We start with an antibody Fv that sits against a phosphate transport regulator from Micrococcales.

The target sequence: MGFRLTPQDPTFYALFATSAQQLVEGARELTLLLGADADEREDILRRMHDIEAASDEATHEIIRRVAGSFVTPFDRADMHTLAIALEQCVDLMEAAVDLIVLYQVDEVLPRVAKQVEIISRMAELTVDAMPRMRSLKELGDYWVEVNRLENRANKQYRRMLADLFNVKKADPLTVMKHKDIIDALEATANGFEHVALTLEAIAVRES

The starting design: VH: EVQLQQSGPELVKPGASVKISCKASGYTSTDSYINWVKQSHGKNLEWIGLIRPNDGETRYNQKFKGKATLTVDKSSRTAYMELLSLTSEDSAVYYCARSVNQRGAFNVWGAGTTVTVSS VL: DIQMTQTTSSLSASLGDRVTISCRASQDVDNYLHWYQQKPDGTVNLLIFYAVVLKSGVPSRFSGSGSGTDYSLTISNLEQEDIATYFCQQTDSLPFTFGGGTKLEIK

Predicted structure:
């Protein structure tokens, strides 16, 4: 073996771990937002922008390293897809934060706290999965649990829609604001499932 | 910042009526709710009912139907509770409290109004 | 009516202690569970709403947990200002109901 790029090069796994850490940071800010006042909301939005910027930078670094490397730990297209999927989750959380602040919502819908808890658990599972990519066949518990959590999130979302649209004499603008917020949270949960499905597909391909 | 200012203490005779006020100050959404709560003699808090100021919709605890009547004056941003046919069991501190969602927490409380019914 | 039970009516603890106050609902209240502090002067403040959400301005030493029928309020690093009576409340179903309260005293 004359030349060997270090295939277990911690640089790629470290870059994915850095990207995934932004998911936990974003979910933490989203949690704080639920009880925040106007001044705290301004601080949270600023920190969420910084988290999105860090996520964007981590994604660009992964893509740049993939393009410049002769050997990668798994398929280049899969690495690109995974990097974008991780960044999309941060973008979706930022969109939810932005809507809550933009709409000047006095208080989110009651079940939103449960949705944010589910999103936080998905983020933690995703961060934990990144170093485990070295042993892809051992990730089955990860995508099974993320799928279970997404099913719970979807059930909560559907219940919030029913509650929101079955209120008598509801103000239509208020209904639209809350609907946009819960749509953004549902999209976020779907984004985490997409990451898990991406990892599952990579595991099948590499087996 | 929303604050709720309640009317002062009331000393009344059995069989009389009393009307307690709760005036909102600061920013108030028309989609909020004013709740009323009774606290008697170190006993548990009891929810009396709620009123939605924007349309006057009310919901009552069945226990207090016929005892309490909730109204609102939008122009003065004041909610009212009238207690009828007072007995010594109605002696208590009565709170008003705001919620944003009907099933939400009471995020702002008035200071309470003491009603004393004595012969 | 949903019955809310706080089995401990009075609790005595030292400054700096960690205290947990329990609340049990007679049926699943689906995290429509809130915690209030009533100071000795009668002032009532919201601490925790939807079981786990800390209200703005409430110290981070307060936290809520639980689900279904069993809920808890935890105060870490107890301070003198925490002398109060603590009430849980459900808003899942009408009529809204409160627990009997837990009076917290400092030794």
């Amino acid at each position: 073996m004359g030349f060997r790029l270090t295939p277990q090069d911690p640089t790629f796994y470290a870059l994915f771990a850095t990207s995934a850490q932004q998911l936990v940071e974003g979910a933490r800010e989203l949690t704080l937002l639920l009880g925040a006042d106007a001044d705290e909301r301004e601080d949270i939005l600023r920190r969420m922008h910084d988290i999105e910027a860090a996520s964007d930078e981590a994604t660009h670094e992964i893509i740049r390293r993939v393009a410049g490397s002769f050997v990668t730990p798994f398929d280049r297209a899969d690495m690109h897809t995974l990097a974008i999927a991780l960044e999309q989750c941060v973008d979706l959380m930022e969109a939810a934060v932005d809507l809550i602040v933009l709409y000047q919502v006095d208080e989110v819908l009651p079940r939103v706290a449960k949705q944010v808890e589910i999103i936080s658990r998905m983020a933690e599972l995703t961060v934990d999965a990144m170093p485990r990519m070295r042993s892809l066949k051992e990730l089955g518990d990860y995508w099974v649990e993320v799928n279970r959590l997404e099913n719970r999130a979807n059930k909560q979302y559907r219940r919030m829609l029913a509650d929101l649209f079955n209120v008598k004499k509801a103000d239509p603008l208020t209904v639209m604001k809350h609907k946009d917020i819960i749509d953004a949270l549902e999209a976020t949960a779907n984004g985490f499932e997409h990451v898990a499905l991406t990892l599952e597909a990579i595991a099948v391909r590499e087996s | 910042e929303v604050q709720l200012q309640q009317s002062g203490p009331e000393l009344v005779k059995p069989g009389a009526s009393v009307k307690i006020s709760c005036k909102a100050s600061g920013y108030t959404s028309t989609d909020s709710y004013i709740n009323w709560v009774k606290q008697s003699h170190g006993k548990n808090l009891e929810w009396i009912g709620l009123i939605r100021p924007n349309d006057g919709e009310t919901r009552y605890n069945q226990k207090f139907k016929g005892k309490a009547t909730l109204t609102v004056d939008k122009s003065s941003r004041t909610a009212y509770m009238e207690l009828l046919s007072l007995t010594s069991e109605d002696s208590a501190v009565y709170y008003c409290a705001r919620s944003v969602n009907q099933r939400g927490a009471f995020n702002v409380w008035g200071a309470g109004t003491t009603v004393t019914v004595s012969s | 009516d949903i019955q809310m039970t706080q089995t401990t009516s009075s609790l005595s603890a030292s400054l700096g202690d960690r205290v947990t106050i329990s609340c049990r609902a007679s049926q699943d209240v689906d995290n429509y569970l809130h915690w209030y502090q009533q100071k000795p002067d009668g002032t009532v403040n919201l601490l925790i709403f939807y079981a786990v959400v800390l209200k703005s301005g409430v110290p981070s030493r307060f936290s809520g947990s639980g689900s279904g029928t069993d809920y808890s309020l935890t105060i870490s690093n107890l301070e003198q200002e925490d002398i109060a009576t603590y009430f849980c409340q459900q808003t899942d179903s009408l009529p809204f109901t409160f627990g009997g309260g837990t009076k917290l005293e400092i030794k």

All that we say here about structures and binding comes from computation, not measurement. Numbering runs sequentially along each chain; H: and L: mark the antibody's heavy and light chains, and unprefixed residues belong to the target.

Heavy CDR3 lies along a target loop containing Asp106, Glu107 and Val108, with H:Arg98 forming a salt bridge to Asp106. Light CDR1 faces Pro110 and a basic patch of Arg111, Lys114 and Arg159. Light CDR2 reaches across to Leu34, and its L:Ser56 hydrogen-bonds to Gly35, Asp37 and Glu40.

Our first variant is H:Val100Asp, in heavy CDR3, where the valine rests against Asp106 and Glu107. In the predictions, this appears to compromise binding severely. No reliable pose emerges, probably because the new carboxylate is repelled by those two acids.

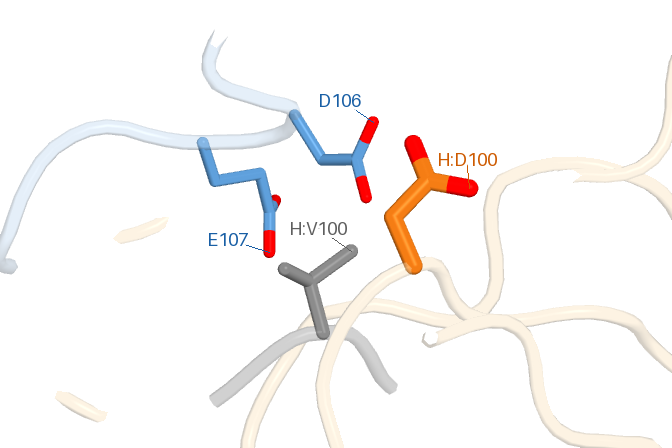
H:Val100Asp beside Asp106 and Glu107, with the old side chain gray, the new one orange and target residues blue. The close-ups each come from a single predicted structure, whose polar contacts are dashed; the text counts only contacts that most of the models share.

Next comes H:Asn101Leu/L:Tyr32Trp. The asparagine hydrogen-bonds to Glu107 and the Val108 backbone, while the tyrosine, in light CDR1, leans on Pro110. The pair appears to impair modelled binding greatly, and the antibody finds no convincing position. Leucine's side chain cannot hydrogen-bond and tryptophan may be too bulky, but we cannot separate their effects.

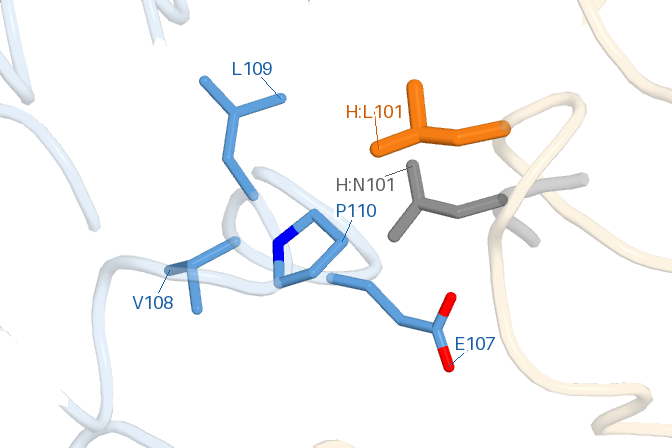
H:Asn101Leu with Glu107, Val108, Leu109 and Pro110.

L:Tyr32Glu/L:Leu54Trp changes the same tyrosine and a light CDR2 leucine that only grazes Gly35. Predicted binding trails far behind the starting design, again with no dependable pose. A charge may suit the nonpolar proline poorly, or tryptophan may disturb CDR2.

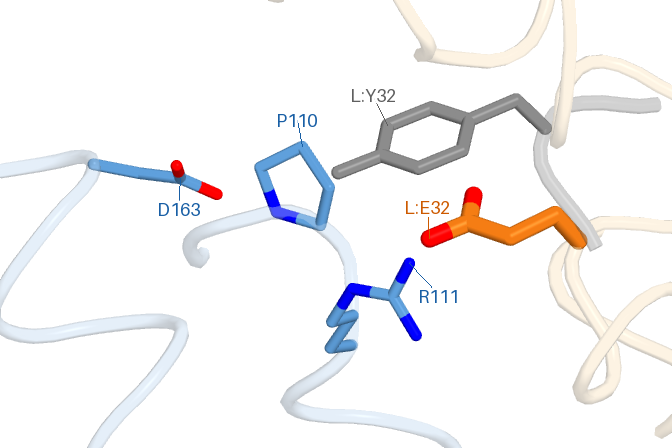
L:Tyr32Glu with Pro110, Arg111 and Asp163.

Now take L:Tyr32Val/L:Val53Thr, which replaces the ring against Pro110 and a CDR2 valine touching Leu34. By computation, this appears to boost binding greatly, and we carry both mutations forward. L:Val32 touches Pro110 and Arg111, and L:Thr53 still meets Leu34. Salt bridges form from H:Arg103 to Asp163 and from L:Asp92 to Arg111, and L:Asp30 hydrogen-bonds to Gln156. Perhaps a smaller residue at L:32 lets the surrounding loops settle closer.

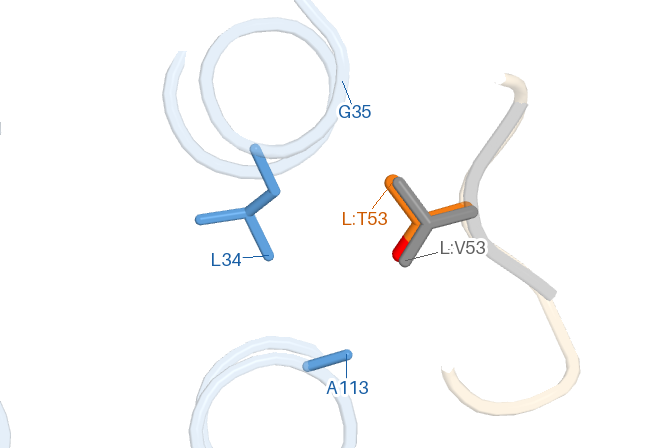
L:Val53Thr with Leu34, Gly35 and Ala113.

L:Tyr50Lys alters a CDR2 residue that hydrogen-bonds to Glu107 and lies against Leu109, Pro110 and Ala113. It appears to weaken predicted binding drastically, leaving no trustworthy pose. Lysine might have paired with Glu107, but its charge probably sits badly among the nonpolar neighbours.

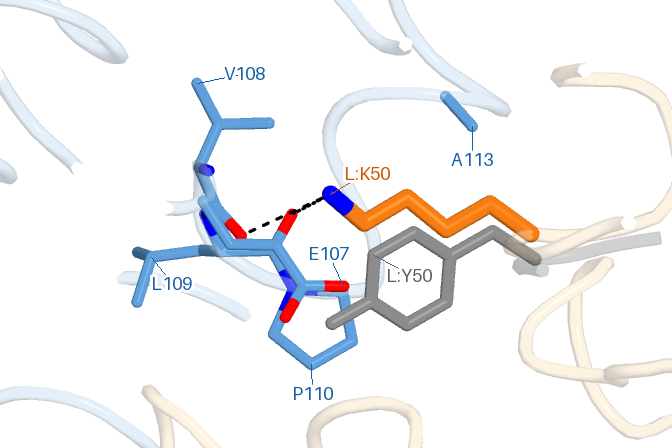
L:Tyr50Lys with Glu107, Val108, Leu109, Pro110 and Ala113.

L:Thr53Val restores the original residue beside Leu34. Computed binding surpasses that of the best design so far, so we keep it. The Leu34 contact remains, and L:Tyr50 gains a hydrogen bond to the Val108 backbone. A leucine presumably prefers a methyl group to a hydroxyl as its neighbour. Only L:Tyr32Val now separates us from the start, so it earns the credit for the earlier gain.

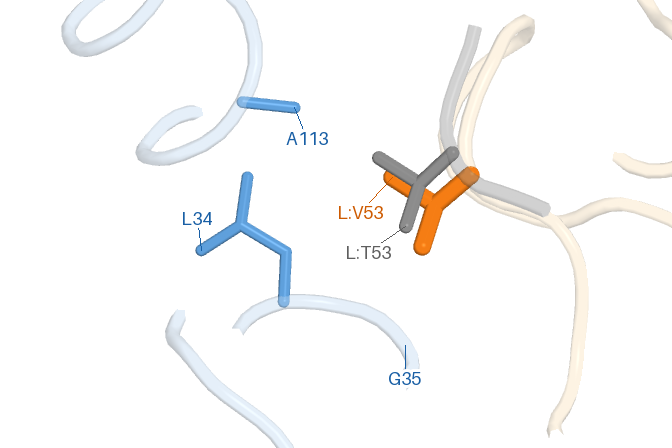
L:Thr53Val with Leu34, Gly35 and Ala113.

In H:Asn101Trp/L:Phe96Tyr, the asparagine has been hydrogen-bonding to Glu107 and Val108 and touching Pro110; the phenylalanine, in light CDR3, has no lasting target contact. In the models, the pair appears neutral, and we keep neither. Tryptophan hydrogen-bonds to the Glu107 and Val108 backbone and spreads across the loop to Thr174 and His178, while L:Tyr96 stays out of contact. However, L:Val32 loses Pro110, and the hydrogen bonds from L:Tyr50 to Val108 and H:Asp31 to Thr174 disappear. Gains and losses may cancel.

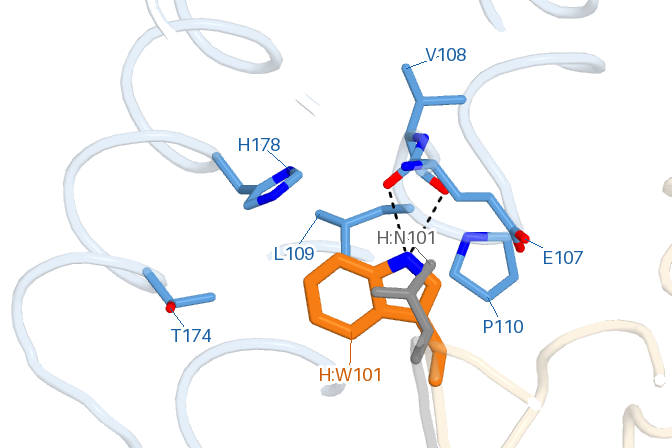
H:Asn101Trp with Glu107, Val108, Leu109, Pro110, Thr174 and His178.

What about H:Asn101Trp alone, replacing the same loop-binding asparagine? It appears to have little effect on predicted binding, and we leave it behind. The broad tryptophan contacts recur, as do the losses at L:Val32 and L:Tyr50. So L:Phe96Tyr seems to matter little, and covering more surface need not help when neighbours give up their contacts.

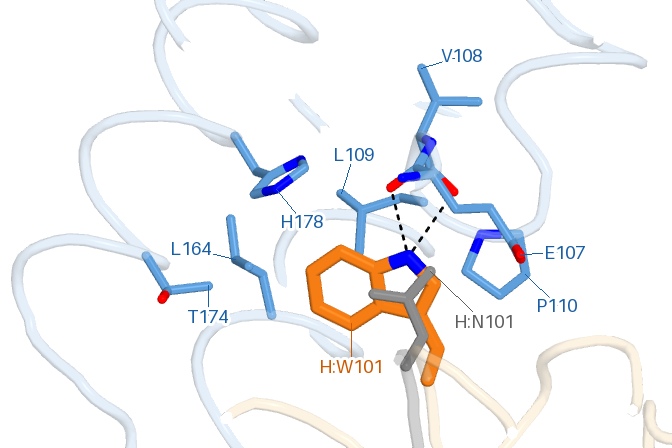
H:Asn101Trp with Glu107, Val108, Leu109, Pro110, Leu164, Thr174 and His178.

L:Asp30Gly/L:Val32Ser changes the aspartate that forms salt bridges with Arg111, Lys114 and Arg159, along with the valine against Pro110. Modelled binding falls far below that of the best design so far. Neither new residue holds a steady contact, and H:Arg103 loses its bridge to Asp163. Light CDR1 seems to lose both its charge pairing and its nonpolar contact, though the share of each is unknown.

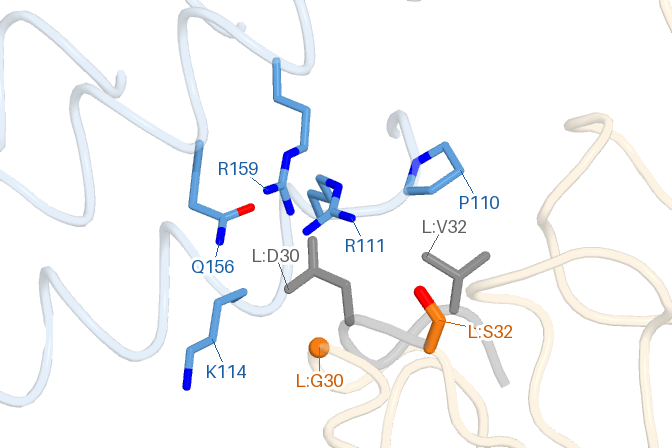
L:Asp30Gly/L:Val32Ser with Pro110, Arg111, Lys114, Gln156 and Arg159.

Next is H:Arg59Asp/L:Tyr50Asn. The arginine, in heavy CDR2, has no regular target contact; the tyrosine hydrogen-bonds to Glu107 and Val108 and touches Leu109 and Pro110. According to the predictions, this appears to boost binding, and both mutations go forward. L:Asn50 hydrogen-bonds to the Pro110 backbone and nestles against Pro110 and Ala113. H:Asn107 takes over from H:Asn101 in bonding to Glu107, and H:Arg52 reaches the Lys169 backbone, while L:Phe49 and L:Ser56 lose some packing. H:Asp59 makes no steady contact, but might make its loop more welcoming to Lys168 and Lys169. Either mutation could be responsible.

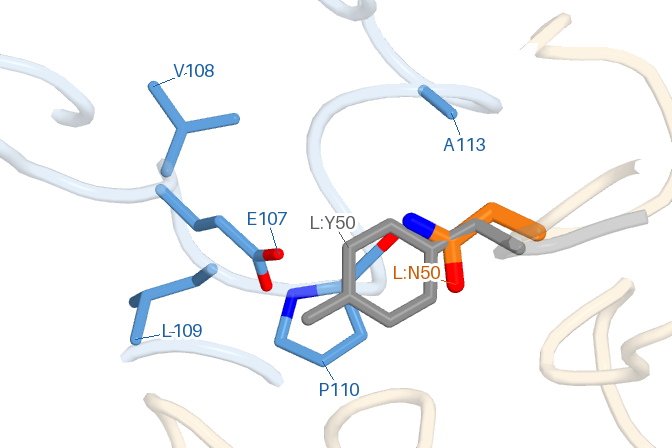
L:Tyr50Asn with Glu107, Val108, Leu109, Pro110 and Ala113.

L:Asn50Met replaces that asparagine against Pro110 and Ala113. It appears to impair computed binding sharply. Methionine touches both residues but loses the backbone hydrogen bond. Taken with tyrosine and lysine, this suggests that the position needs an uncharged hydrogen-bonding group.

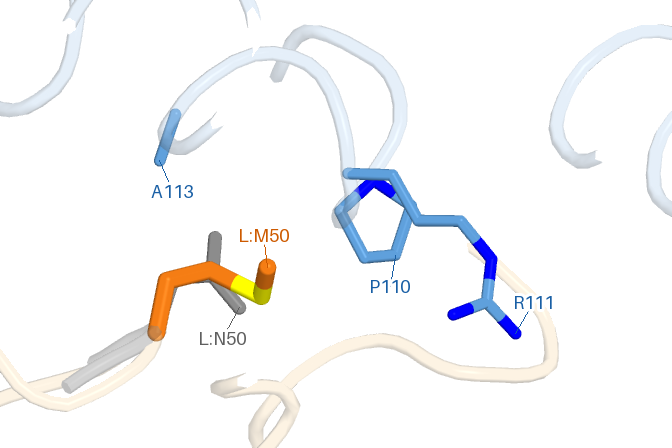
L:Asn50Met with Pro110, Arg111 and Ala113.

With L:Asp30Tyr, we change only the aspartate facing Arg111, Lys114 and Arg159. Predicted binding lags well behind the best design so far. Tyrosine lies against Arg111, but the salt bridges vanish, and the distant L:Ser56 loses its bonds to Gly35 and Glu40. A neutral ring apparently cannot stand in for the charge, and the whole light chain may shift.

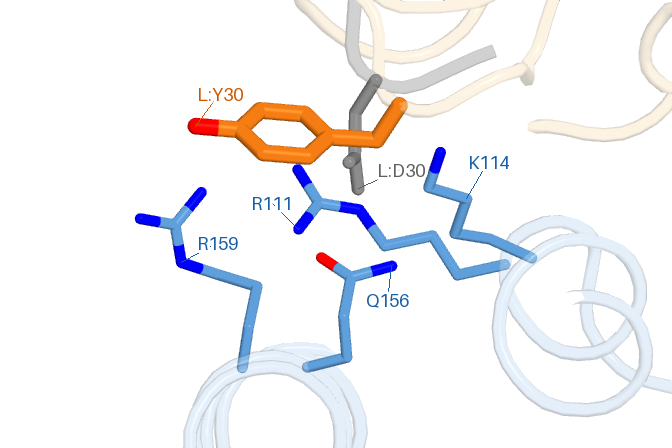
L:Asp30Tyr with Arg111, Lys114, Gln156 and Arg159.

H:Asp31Gly removes a heavy CDR1 side chain that hydrogen-bonds to Thr174 but also lies near the like-charged Asp171. In the calculations it appears to be neutral, and the aspartate stays. Glycine makes no persistent contact, so relief from repulsion may offset the lost bond.

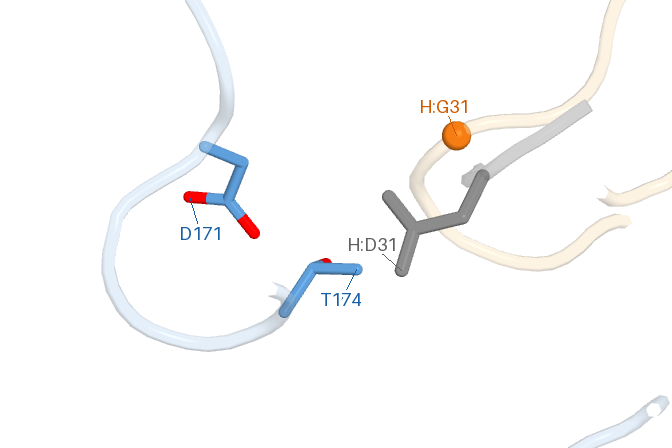
H:Asp31Gly with Asp171 and Thr174.

L:Val32Asp/L:Leu54His changes the valine, now resting against Arg111, and the leucine that brushes Gly35. The pair appears to damage predicted binding heavily, and no credible pose is found. Despite the nearby arginine, an acid may fit poorly in a spot where a nonpolar side chain sits, although histidine could equally be the cause.

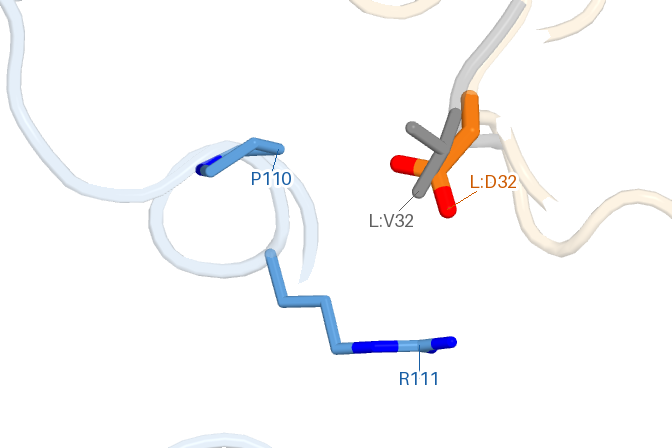
L:Val32Asp with Pro110 and Arg111.

L:Asp30Ile puts a branched hydrocarbon in place of the aspartate bridging the basic patch. Modelled binding trails the best design so far by a wide margin. Isoleucine touches only Arg111, L:Val32 loses that residue, and the bridge from H:Arg103 to Asp163 breaks. As with glycine and tyrosine, the missing negative charge is the likely explanation.

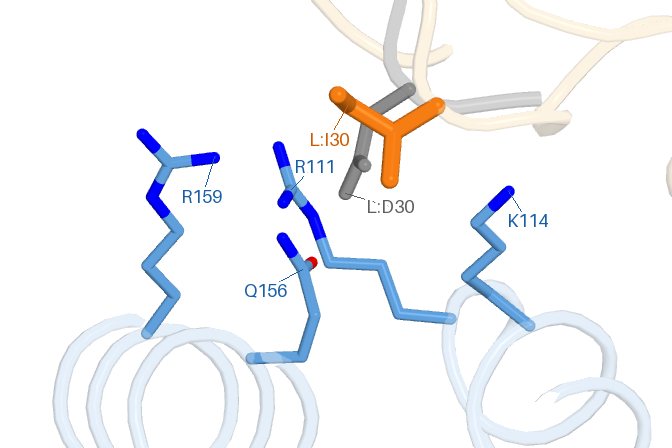
L:Asp30Ile with Arg111, Lys114, Gln156 and Arg159.

The best design overall is therefore H:Arg59Asp/L:Tyr32Val/L:Tyr50Asn, with a confidently modelled interface and far better predicted binding than the start.

Its sequence: VH: EVQLQQSGPELVKPGASVKISCKASGYTSTDSYINWVKQSHGKNLEWIGLIRPNDGETDYNQKFKGKATLTVDKSSRTAYMELLSLTSEDSAVYYCARSVNQRGAFNVWGAGTTVTVSS VL: DIQMTQTTSSLSASLGDRVTISCRASQDVDNVLHWYQQKPDGTVNLLIFNAVVLKSGVPSRFSGSGSGTDYSLTISNLEQEDIATYFCQQTDSLPFTFGGGTKLEIK

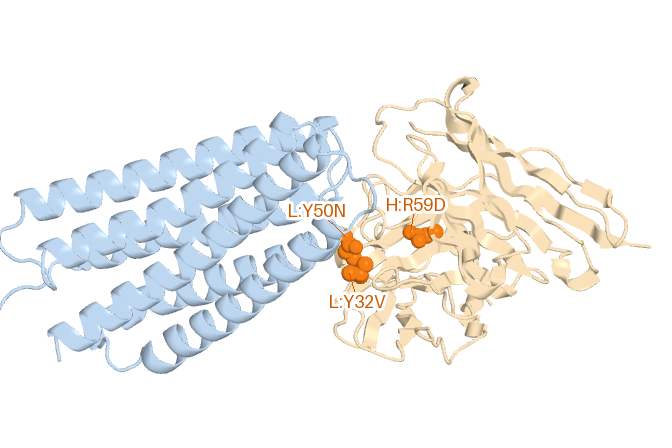
The whole final complex, with the target pale blue, the binder pale orange and the side chains that differ from the start as orange spheres.

So what does this target want? The predictions favor an acid at L:30 facing Arg111, Lys114 and Arg159, and a small nonpolar residue at L:32 beside Pro110 and Arg111. They favor an uncharged hydrogen bonder at L:50, with asparagine doing best when accompanied by H:Asp59, and valine over threonine at L:53 against Leu34. Along the acidic loop, they favor valine at H:100 and a residue at H:101 that can bond to the target backbone, whether asparagine or tryptophan.

Around this core, the final model has salt bridges from H:Arg98 to Asp106, H:Arg103 to Asp163, L:Asp92 to Arg111, and H:Glu57 to Lys168 and Lys169, though none of these antibody residues is varied here.

The predictions argue against an acid at H:100, lysine or methionine at L:50, and any loss of the charge at L:30. Tryptophan, serine or acids at L:32, and aromatic replacements at L:54, also look risky, but we see those only in combination with other mutations.